# Mutating a nanobody against a SPOR domain-containing protein

An exposed loop glutamate was the most distinctive residue of this site on the SPOR domain-containing protein from Paenacidovorax monticola. All three CDRs of the starting nanobody touched it.

Target sequence: MQAKRYYITVGVFADGANARKVDKQLRQAKLPTQVQTVGTNKGEYTRVRAGPFRKASEARAAARRIRAMGLEAVVFQQR

Starting nanobody: QVQLQESGGGSVQAGGSLKLSCAASGRSLSRYVMGWFRQAPGQDREFVATISRYGGTFYADSVKGRFTISRDNAKNTGYLQMNSLKPEDTAVYYCAAGSLFRGDIAEAYDYWGQGTQVTVSS

Co-folded model of the target and the binder:
């Protein structure tokens, strides 16, 4: 059986400075972060996620903390 | 669906201030990420500012420190306070609402107002 992994999508930005602002906020809150470049026909976007989390309950609790910081937070399960 | 109506545009000398409003009807604005975009003649629509449903704000570099986006969900209205205006800020300003947080990307917004003209003279 595969271990389940949960992530929280926090933002996708055309301007990397906005992505770095969010990443810094998450790191200051001691949340695990992932910052990824996503390529498109029109250039690069930067996607910021929190995670991974092993349990849905952990991801939901982290999402509530992220929302309390003023950020959007959408929990999803990978695979 | 939500309908959006901007107001508060006008003419002002460089260095001046204006406050734009975006009144929503049909649905509560609290359900949406809200943003402001602008379009000068002959140019593409440009991101200005966005505010999440939870109050976090993001700005284009060209307006940081001068513009402040806010929202009052009780009044179903969003705002853009514009200070230290420059001739380069002259444009039609559009408010927008969307359910996807791709905050500085116009394609993330499903609903748009008709626009309000802001003219900043030297």
């Amino acid at each position: 059986m595969q271990a389940k992994r949960y992530y929280i999508t926090v933002g996708v930005f055309a301007d990397g400075a906005n992505a770095r602002k969010v990443d810094k906020q998450l790191r200051q809150a001691k949340l695990p972060t992932q910052v990824q470049t996503v390529g498109t026909n029109k250039g690069e976007y930067t996607r910021v996620r929190a995670g991974p989390f092993r349990k849905a309950s952990e991801a939901r609790a982290a999402a509530r903390r992220i929302r309390a910081m003023g950020l959007e937070a959408v929990v999803f399960q990978q695979r | 669906q939500v309908q959006l109506q901007e107001s508060g545009g006008g003419s002002v000398q460089a260095g001046g201030s204006l406050k734009l409003s975006c009144a929503a009807s049909g649905r509560s604005l609290s359900r949406y990420v809200m943003g402001w975009f602008r379009q000068a003649p002959g140019q593409d629509r440009e991101f200005v500012a966005t505010i999440s449903r939870y109050g976090g704000t993001f700005y284009a570099d060209s307006v940081k420190g001068r513009f402040t986006i806010s929202r009052d969900n009780a009044k179903n209205t969003g705002y853009l306070q514009m200070n230290s205006l420059k001739p380069e800020d002259t444009a039609v300003y559009y408010c927008a609402a969307g359910s996807l947080f791709r905050g500085d990307i116009a394609e993330a917004y499903d609903y748009w107002g008709q626009g309000t003209q802001v003219t900043v003279s030297s």

Numbering runs sequentially along each chain, with no antibody scheme. The structures were modelled, and every outcome rests on a computed assessment of the interface, not a measured affinity.

That glutamate, Glu72, formed a salt bridge with binder Arg53. CDR2 also covered the target's Gly70 and a helix bearing Asn18, Lys21 and Val22, while CDR3 lay along target residues Val12 to Asp15. Each candidate was compared with its parent, the best design so far.

## Y54V and D104K

Together, Y54V in CDR2 and D104K in CDR3 were predicted to weaken binding greatly. No reliable binding arrangement emerged. Binder Tyr54 had rested on the target's Arg67, Gly70 and Glu72, and binder Asp104 had hydrogen-bonded to the backbone of Ala14 and Asp15. Lysine cannot accept such bonds, though either mutation could have been responsible.

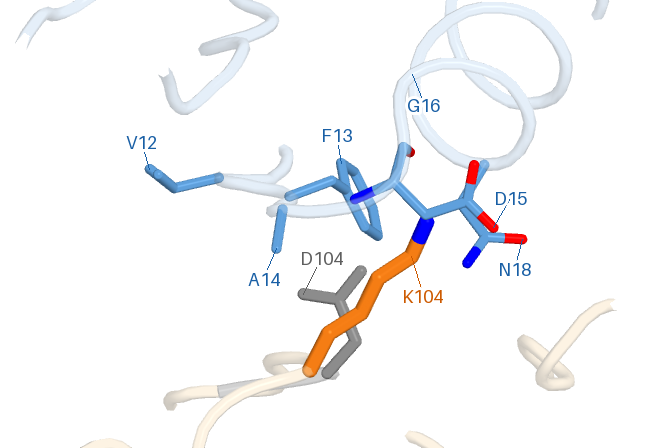
D104K near target Ala14 and Asp15, laid onto the parent's pose, with the old side chain gray, the new one orange and target residues blue. These views use one predicted model apiece and draw its polar contacts as dashes; only those that persist from model to model count as bonds in the text.

## G56T

G56T sharply lowered predicted affinity. In the parent, Gly56 of CDR2 had made a backbone hydrogen bond with target Gly70, but this candidate could not be placed with confidence. Such a close approach may leave no room for a branched side chain.

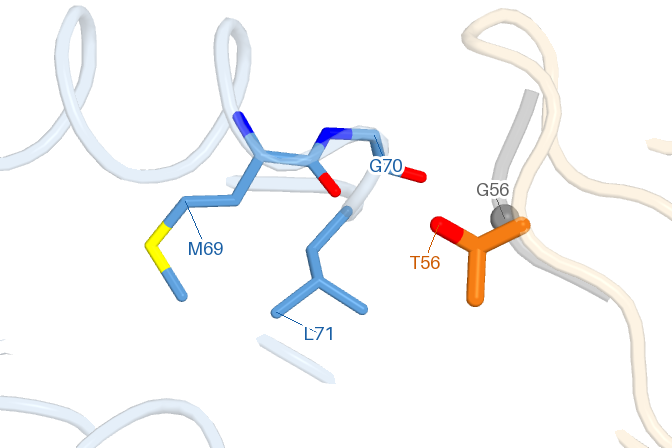
G56T beside target Met69, Gly70 and Leu71.

## S52G and I105F

With S52G in CDR2 and I105F in CDR3, computed binding went up. Binder Gly52 gave up the serine's hydrogen bond to target Gly70 and only grazed Glu72. Binder Phe105 reached the target's Val12 and Ala14 as well as Tyr45, the isoleucine's partner. Broader nonpolar coverage may have helped, but the mutations were not separated. Both were carried forward.

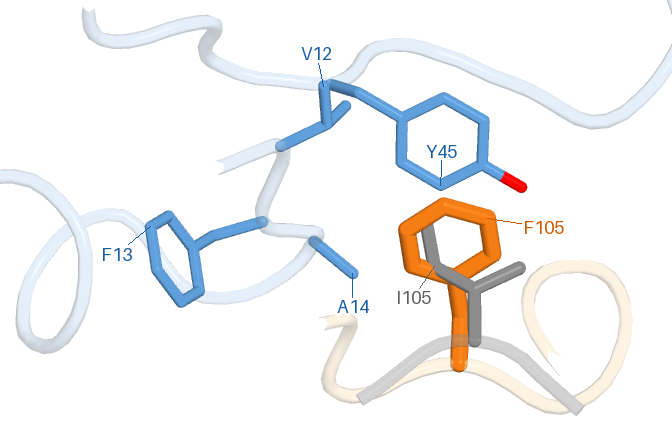
I105F with target Val12, Ala14 and Tyr45.

## L100E and F105R

The CDR3 pair L100E and F105R was predicted to diminish binding. Binder position 100 had no lasting target contact either way. Arg105 kept the phenylalanine's partners but put a charge against largely nonpolar surface, a plausible cost. Binder Glu107 also lost contact with target Lys42.

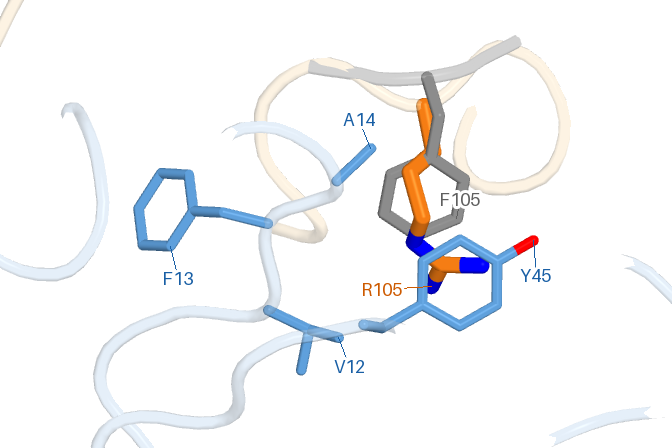
F105R with target Val12, Ala14 and Tyr45.

## G52L and F105I

Predicted affinity was lower with G52L and F105I. Binder Leu52 settled against the target's Leu71 and Glu72, Ile105 added Phe13, and Phe101 gained a backbone bond to Val12. Although the Glu107 contact with target Lys42 disappeared, these mostly richer contacts did not explain the decline.

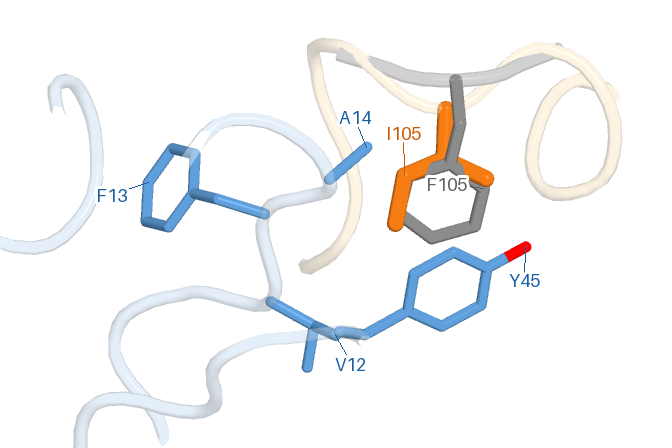
F105I with target Val12, Phe13, Ala14 and Tyr45.

## F105G

Computed binding went down with F105G alone. Glycine retained none of the ring's steady contacts with target Val12, Ala14 and Tyr45, which suggested that covering this patch mattered.

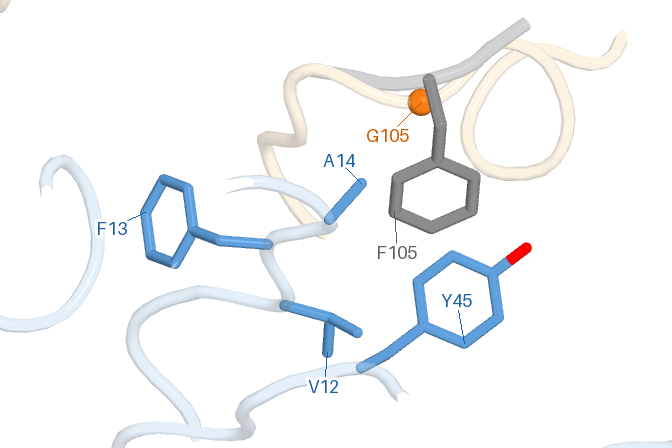
F105G near target Val12, Ala14 and Tyr45.

## D104N and F105Y

D104N with F105Y was predicted to weaken binding. Binder Asn104 kept a hydrogen bond to the target's Ala14 backbone, but lost those to Asn18 and the Asp15 backbone, bonding to Asp15 differently. Tyr105 stayed on Val12 and Tyr45 but left Ala14. A neutral amide may suit backbone NH groups less than a carboxylate, though the added hydroxyl could also have contributed.

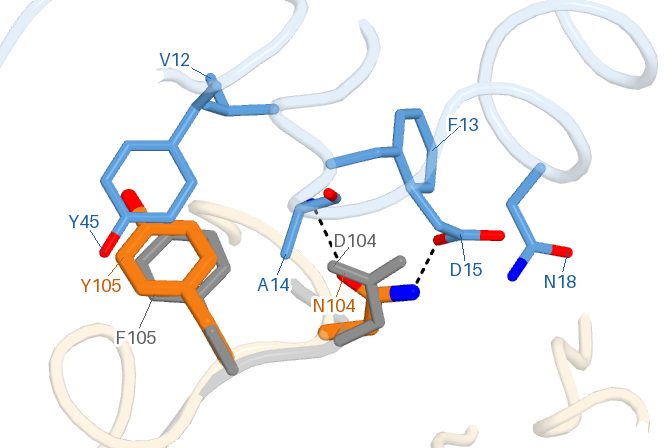
D104N and F105Y with target Val12, Ala14, Asp15, Asn18 and Tyr45.

## F58Y and F105W

Combining F58Y and F105W left predicted affinity far lower. Phe58 in CDR2 had nestled among the target's Phe13, Asn18, Lys21 and Val22, whereas tyrosine touched only Asn18. Binder Trp105 exchanged Ala14 for Thr40. The pocket around position 58 may not accommodate a hydroxyl, but the larger tryptophan remained a suspect too.

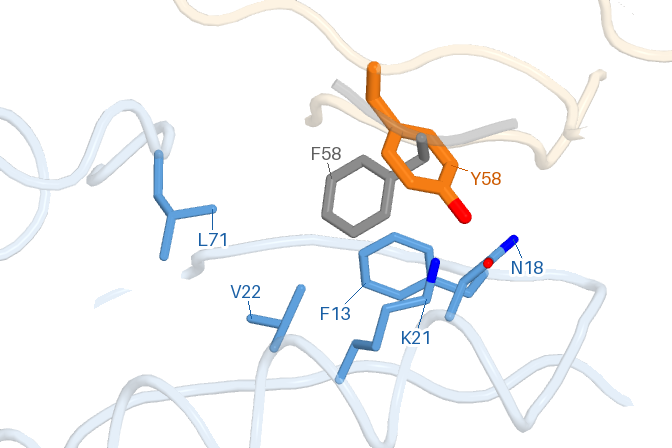
F58Y near target Phe13, Asn18, Lys21 and Val22.

## Y54E and F58L

Computed binding fell steeply with Y54E and F58L. Binder Glu54 retained only target Arg67, and Leu58 only Phe13. A new salt bridge between framework Asp61 and target Lys21 apparently could not offset the surface lost with both CDR2 rings.

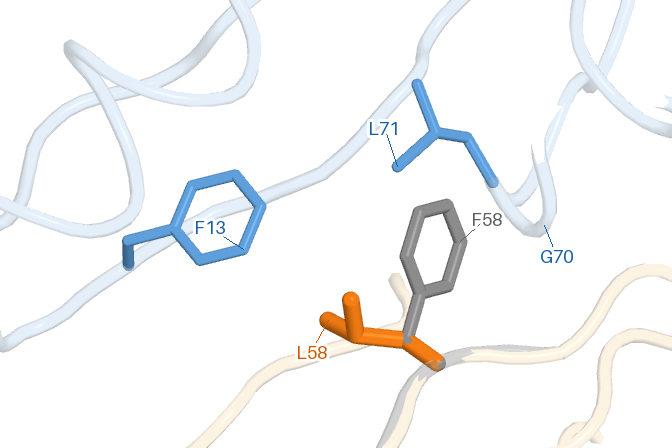
F58L near target Phe13, Gly70 and Leu71, with the old binder laid onto the new pose.

## R102L

R102L in CDR3 was predicted to boost binding. The arginine had only skimmed the target between Gly11 and Glu72. Leucine lodged against Phe13, Leu71 and Glu72, and its backbone hydrogen-bonded to target Val10 and Val12. A nonpolar side chain probably let the loop sit closer to the strand. This candidate became the parent.

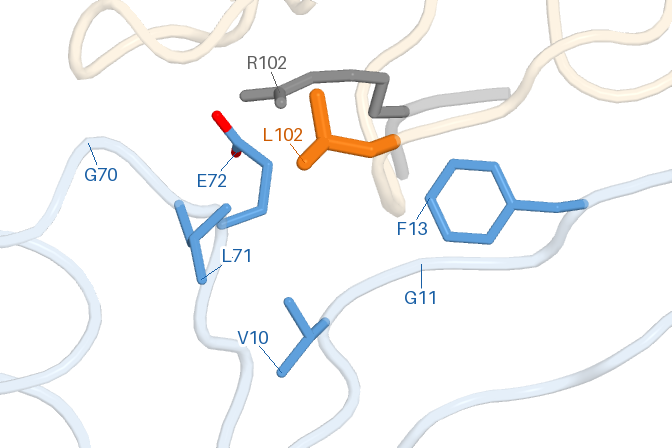
R102L with target Val10, Phe13, Leu71 and Glu72.

## F105A and E107G

Predicted affinity dropped with F105A and E107G, both in CDR3. Alanine merely brushed target Ala14 where the ring had covered Val12 and Tyr45, and glycine removed the salt bridge to target Lys42. Either loss could have mattered.

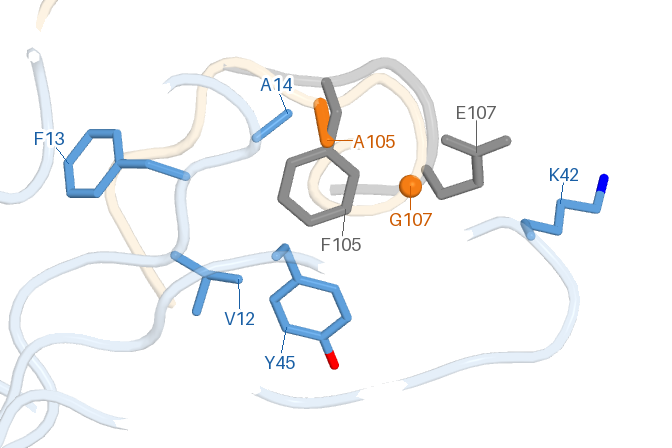
F105A and E107G near target Val12, Ala14, Lys42 and Tyr45.

## L102F

L102F was predicted to strengthen binding. Phenylalanine preserved the leucine's backbone bonds and side-chain partners and added contact with target Val10. Binder Phe58 also shifted from target Leu71 back to Phe13. The larger ring seemed to fill this hydrophobic recess better, and it was carried forward.

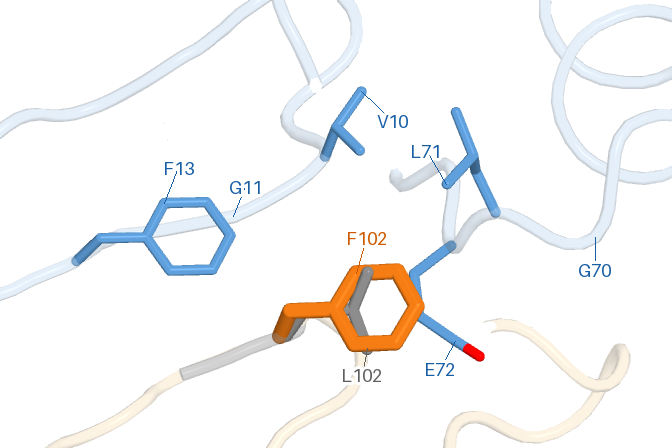
L102F with target Val10, Phe13, Leu71 and Glu72.

## V33R

Computed binding went down with V33R in CDR1. The valine had leaned on target Glu72, and the arginine formed a salt bridge with it. However, binder Arg53 lost its own bridge to Glu72, and Tyr54 left target Gly70. Despite new polar contacts elsewhere, the arginine apparently displaced an established partner.

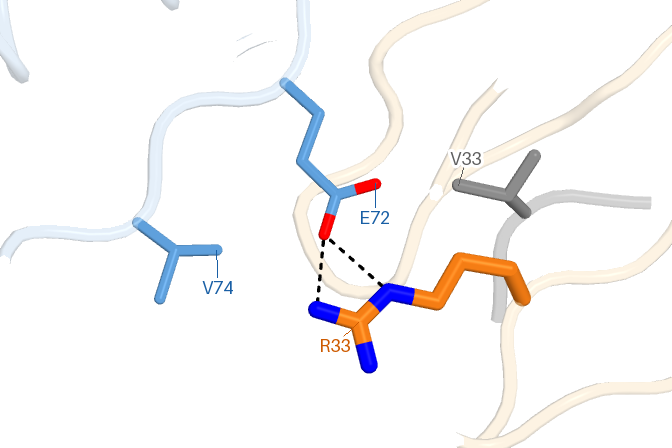
V33R beside target Glu72 and Val74.

## F102L and F105A

F102L together with F105A was predicted to diminish binding greatly. Binder Leu102 kept its backbone bonds but lost side-chain contact with target Val10 and Phe13, while Ala105 touched only Tyr45. Leucine had already ranked below phenylalanine at 102, so it probably accounted for some of the loss.

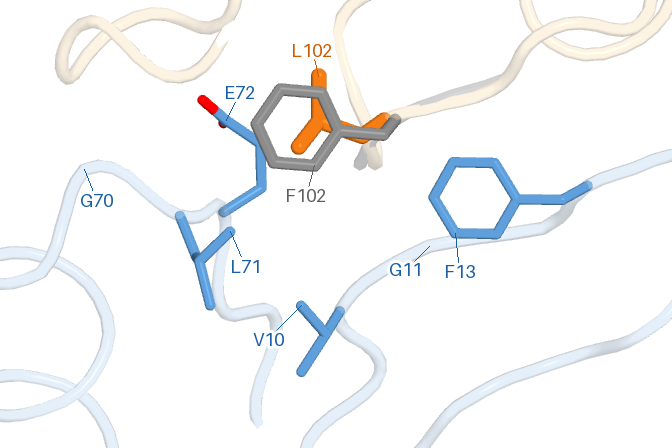
F102L with target Val10, Phe13, Leu71 and Glu72.

## F105A

On its own, F105A gave far lower predicted affinity. Alanine reached target Tyr45 but not Val12, and binder Phe102 lost its packing against target Val10. The ring at 105 may therefore have helped seat the rest of CDR3.

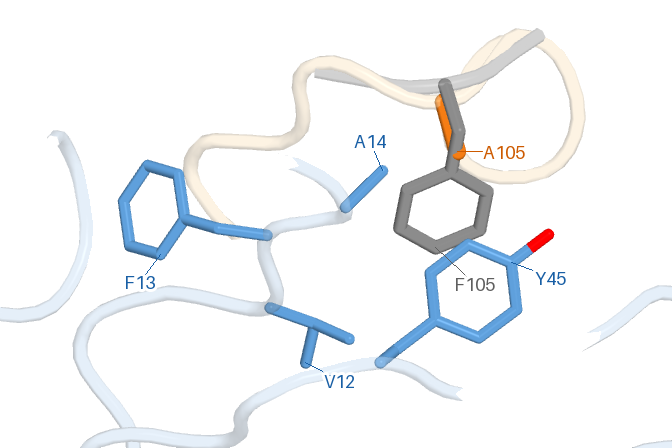
F105A near target Val12 and Tyr45.

## F105L

F105L also sent computed binding down sharply. Leucine touched target Val12, Ala14 and Tyr45, yet binder Phe102 lost its backbone bond to Val10, Phe101 left Gly11, and Thr57 lost its bond to Lys21. Hydrophobicity alone seemed insufficient, and the flat ring may have held the binder in register.

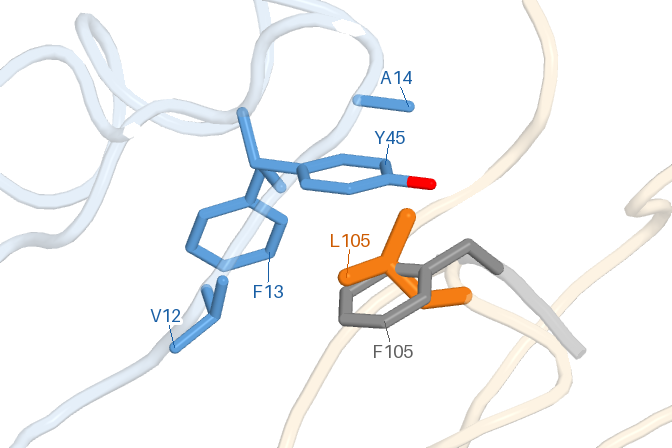
F105L with target Val12, Ala14 and Tyr45.

## L100G and G103S

The CDR3 mutations L100G and G103S were predicted to weaken binding. Binder Ser103 gained a hydrogen bond to the target's Val12 backbone, while Gly100 lost the leucine's faint contact with Glu72 and Val74. Binder Val33 and Arg53 also stopped packing against Glu72, although new polar contacts appeared elsewhere.

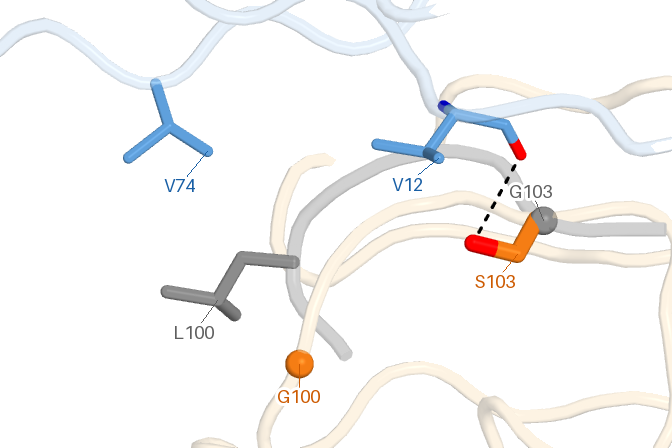
L100G and G103S near target Val12 and Val74.

## G103S

G103S alone left predicted affinity essentially unchanged, and the parent was kept. Serine again bonded to the target's Val12 backbone, which glycine had only grazed, with no evident benefit. The previous decline thus pointed to L100G, alone or in combination, perhaps because leucine supported the loop's shape.

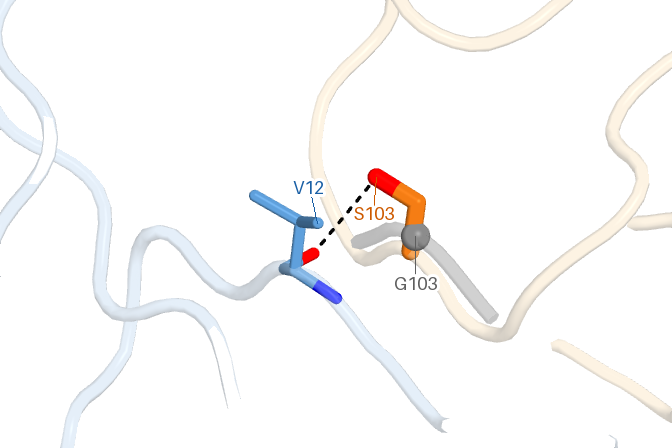
G103S beside target Val12.

## What the target wants from a binder

The best design came from the L102F candidate and differed from the start by S52G, R102F and I105F. Its interface was modelled with confidence, and its predicted affinity was far higher than the starting nanobody's.

Final nanobody: QVQLQESGGGSVQAGGSLKLSCAASGRSLSRYVMGWFRQAPGQDREFVATIGRYGGTFYADSVKGRFTISRDNAKNTGYLQMNSLKPEDTAVYYCAAGSLFFGDFAEAYDYWGQGTQVTVSS

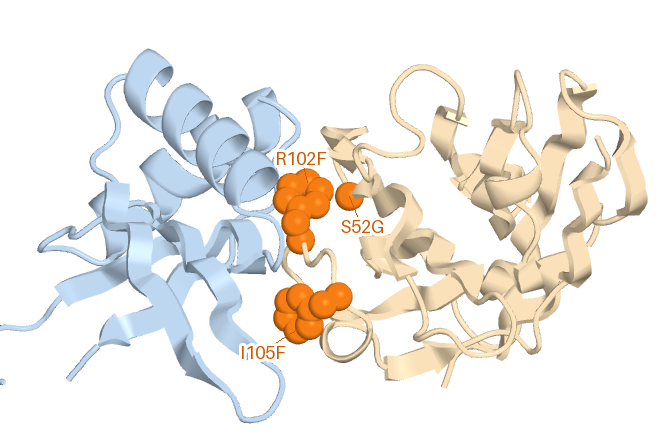
The final complex, with the target pale blue, the binder pale orange and side chains that differ from the start as orange spheres.

The predictions most clearly favored phenylalanine at two binder positions. At 102, it sat among the target's Val10, Phe13, Leu71 and Glu72, with its backbone bonded to the strand. At 105, it covered target Val12 and Tyr45, where glycine, alanine and leucine each fared worse. Binder position 56 favored glycine, close against target Gly70.

Evidence from paired mutations was less direct. It supported keeping the binder's Tyr54 and Phe58 as aromatic contacts, Asp104 against the target's Ala14 and Asp15 backbone, Glu107 opposite target Lys42, and Leu100 within CDR3.

The predictions argued against a long charged side chain at 102, a branched one at 56, and an arginine at 33 competing with Arg53 for target Glu72. Overall, they favored well-fitted rings and preserved backbone bonds over simply adding polar contacts.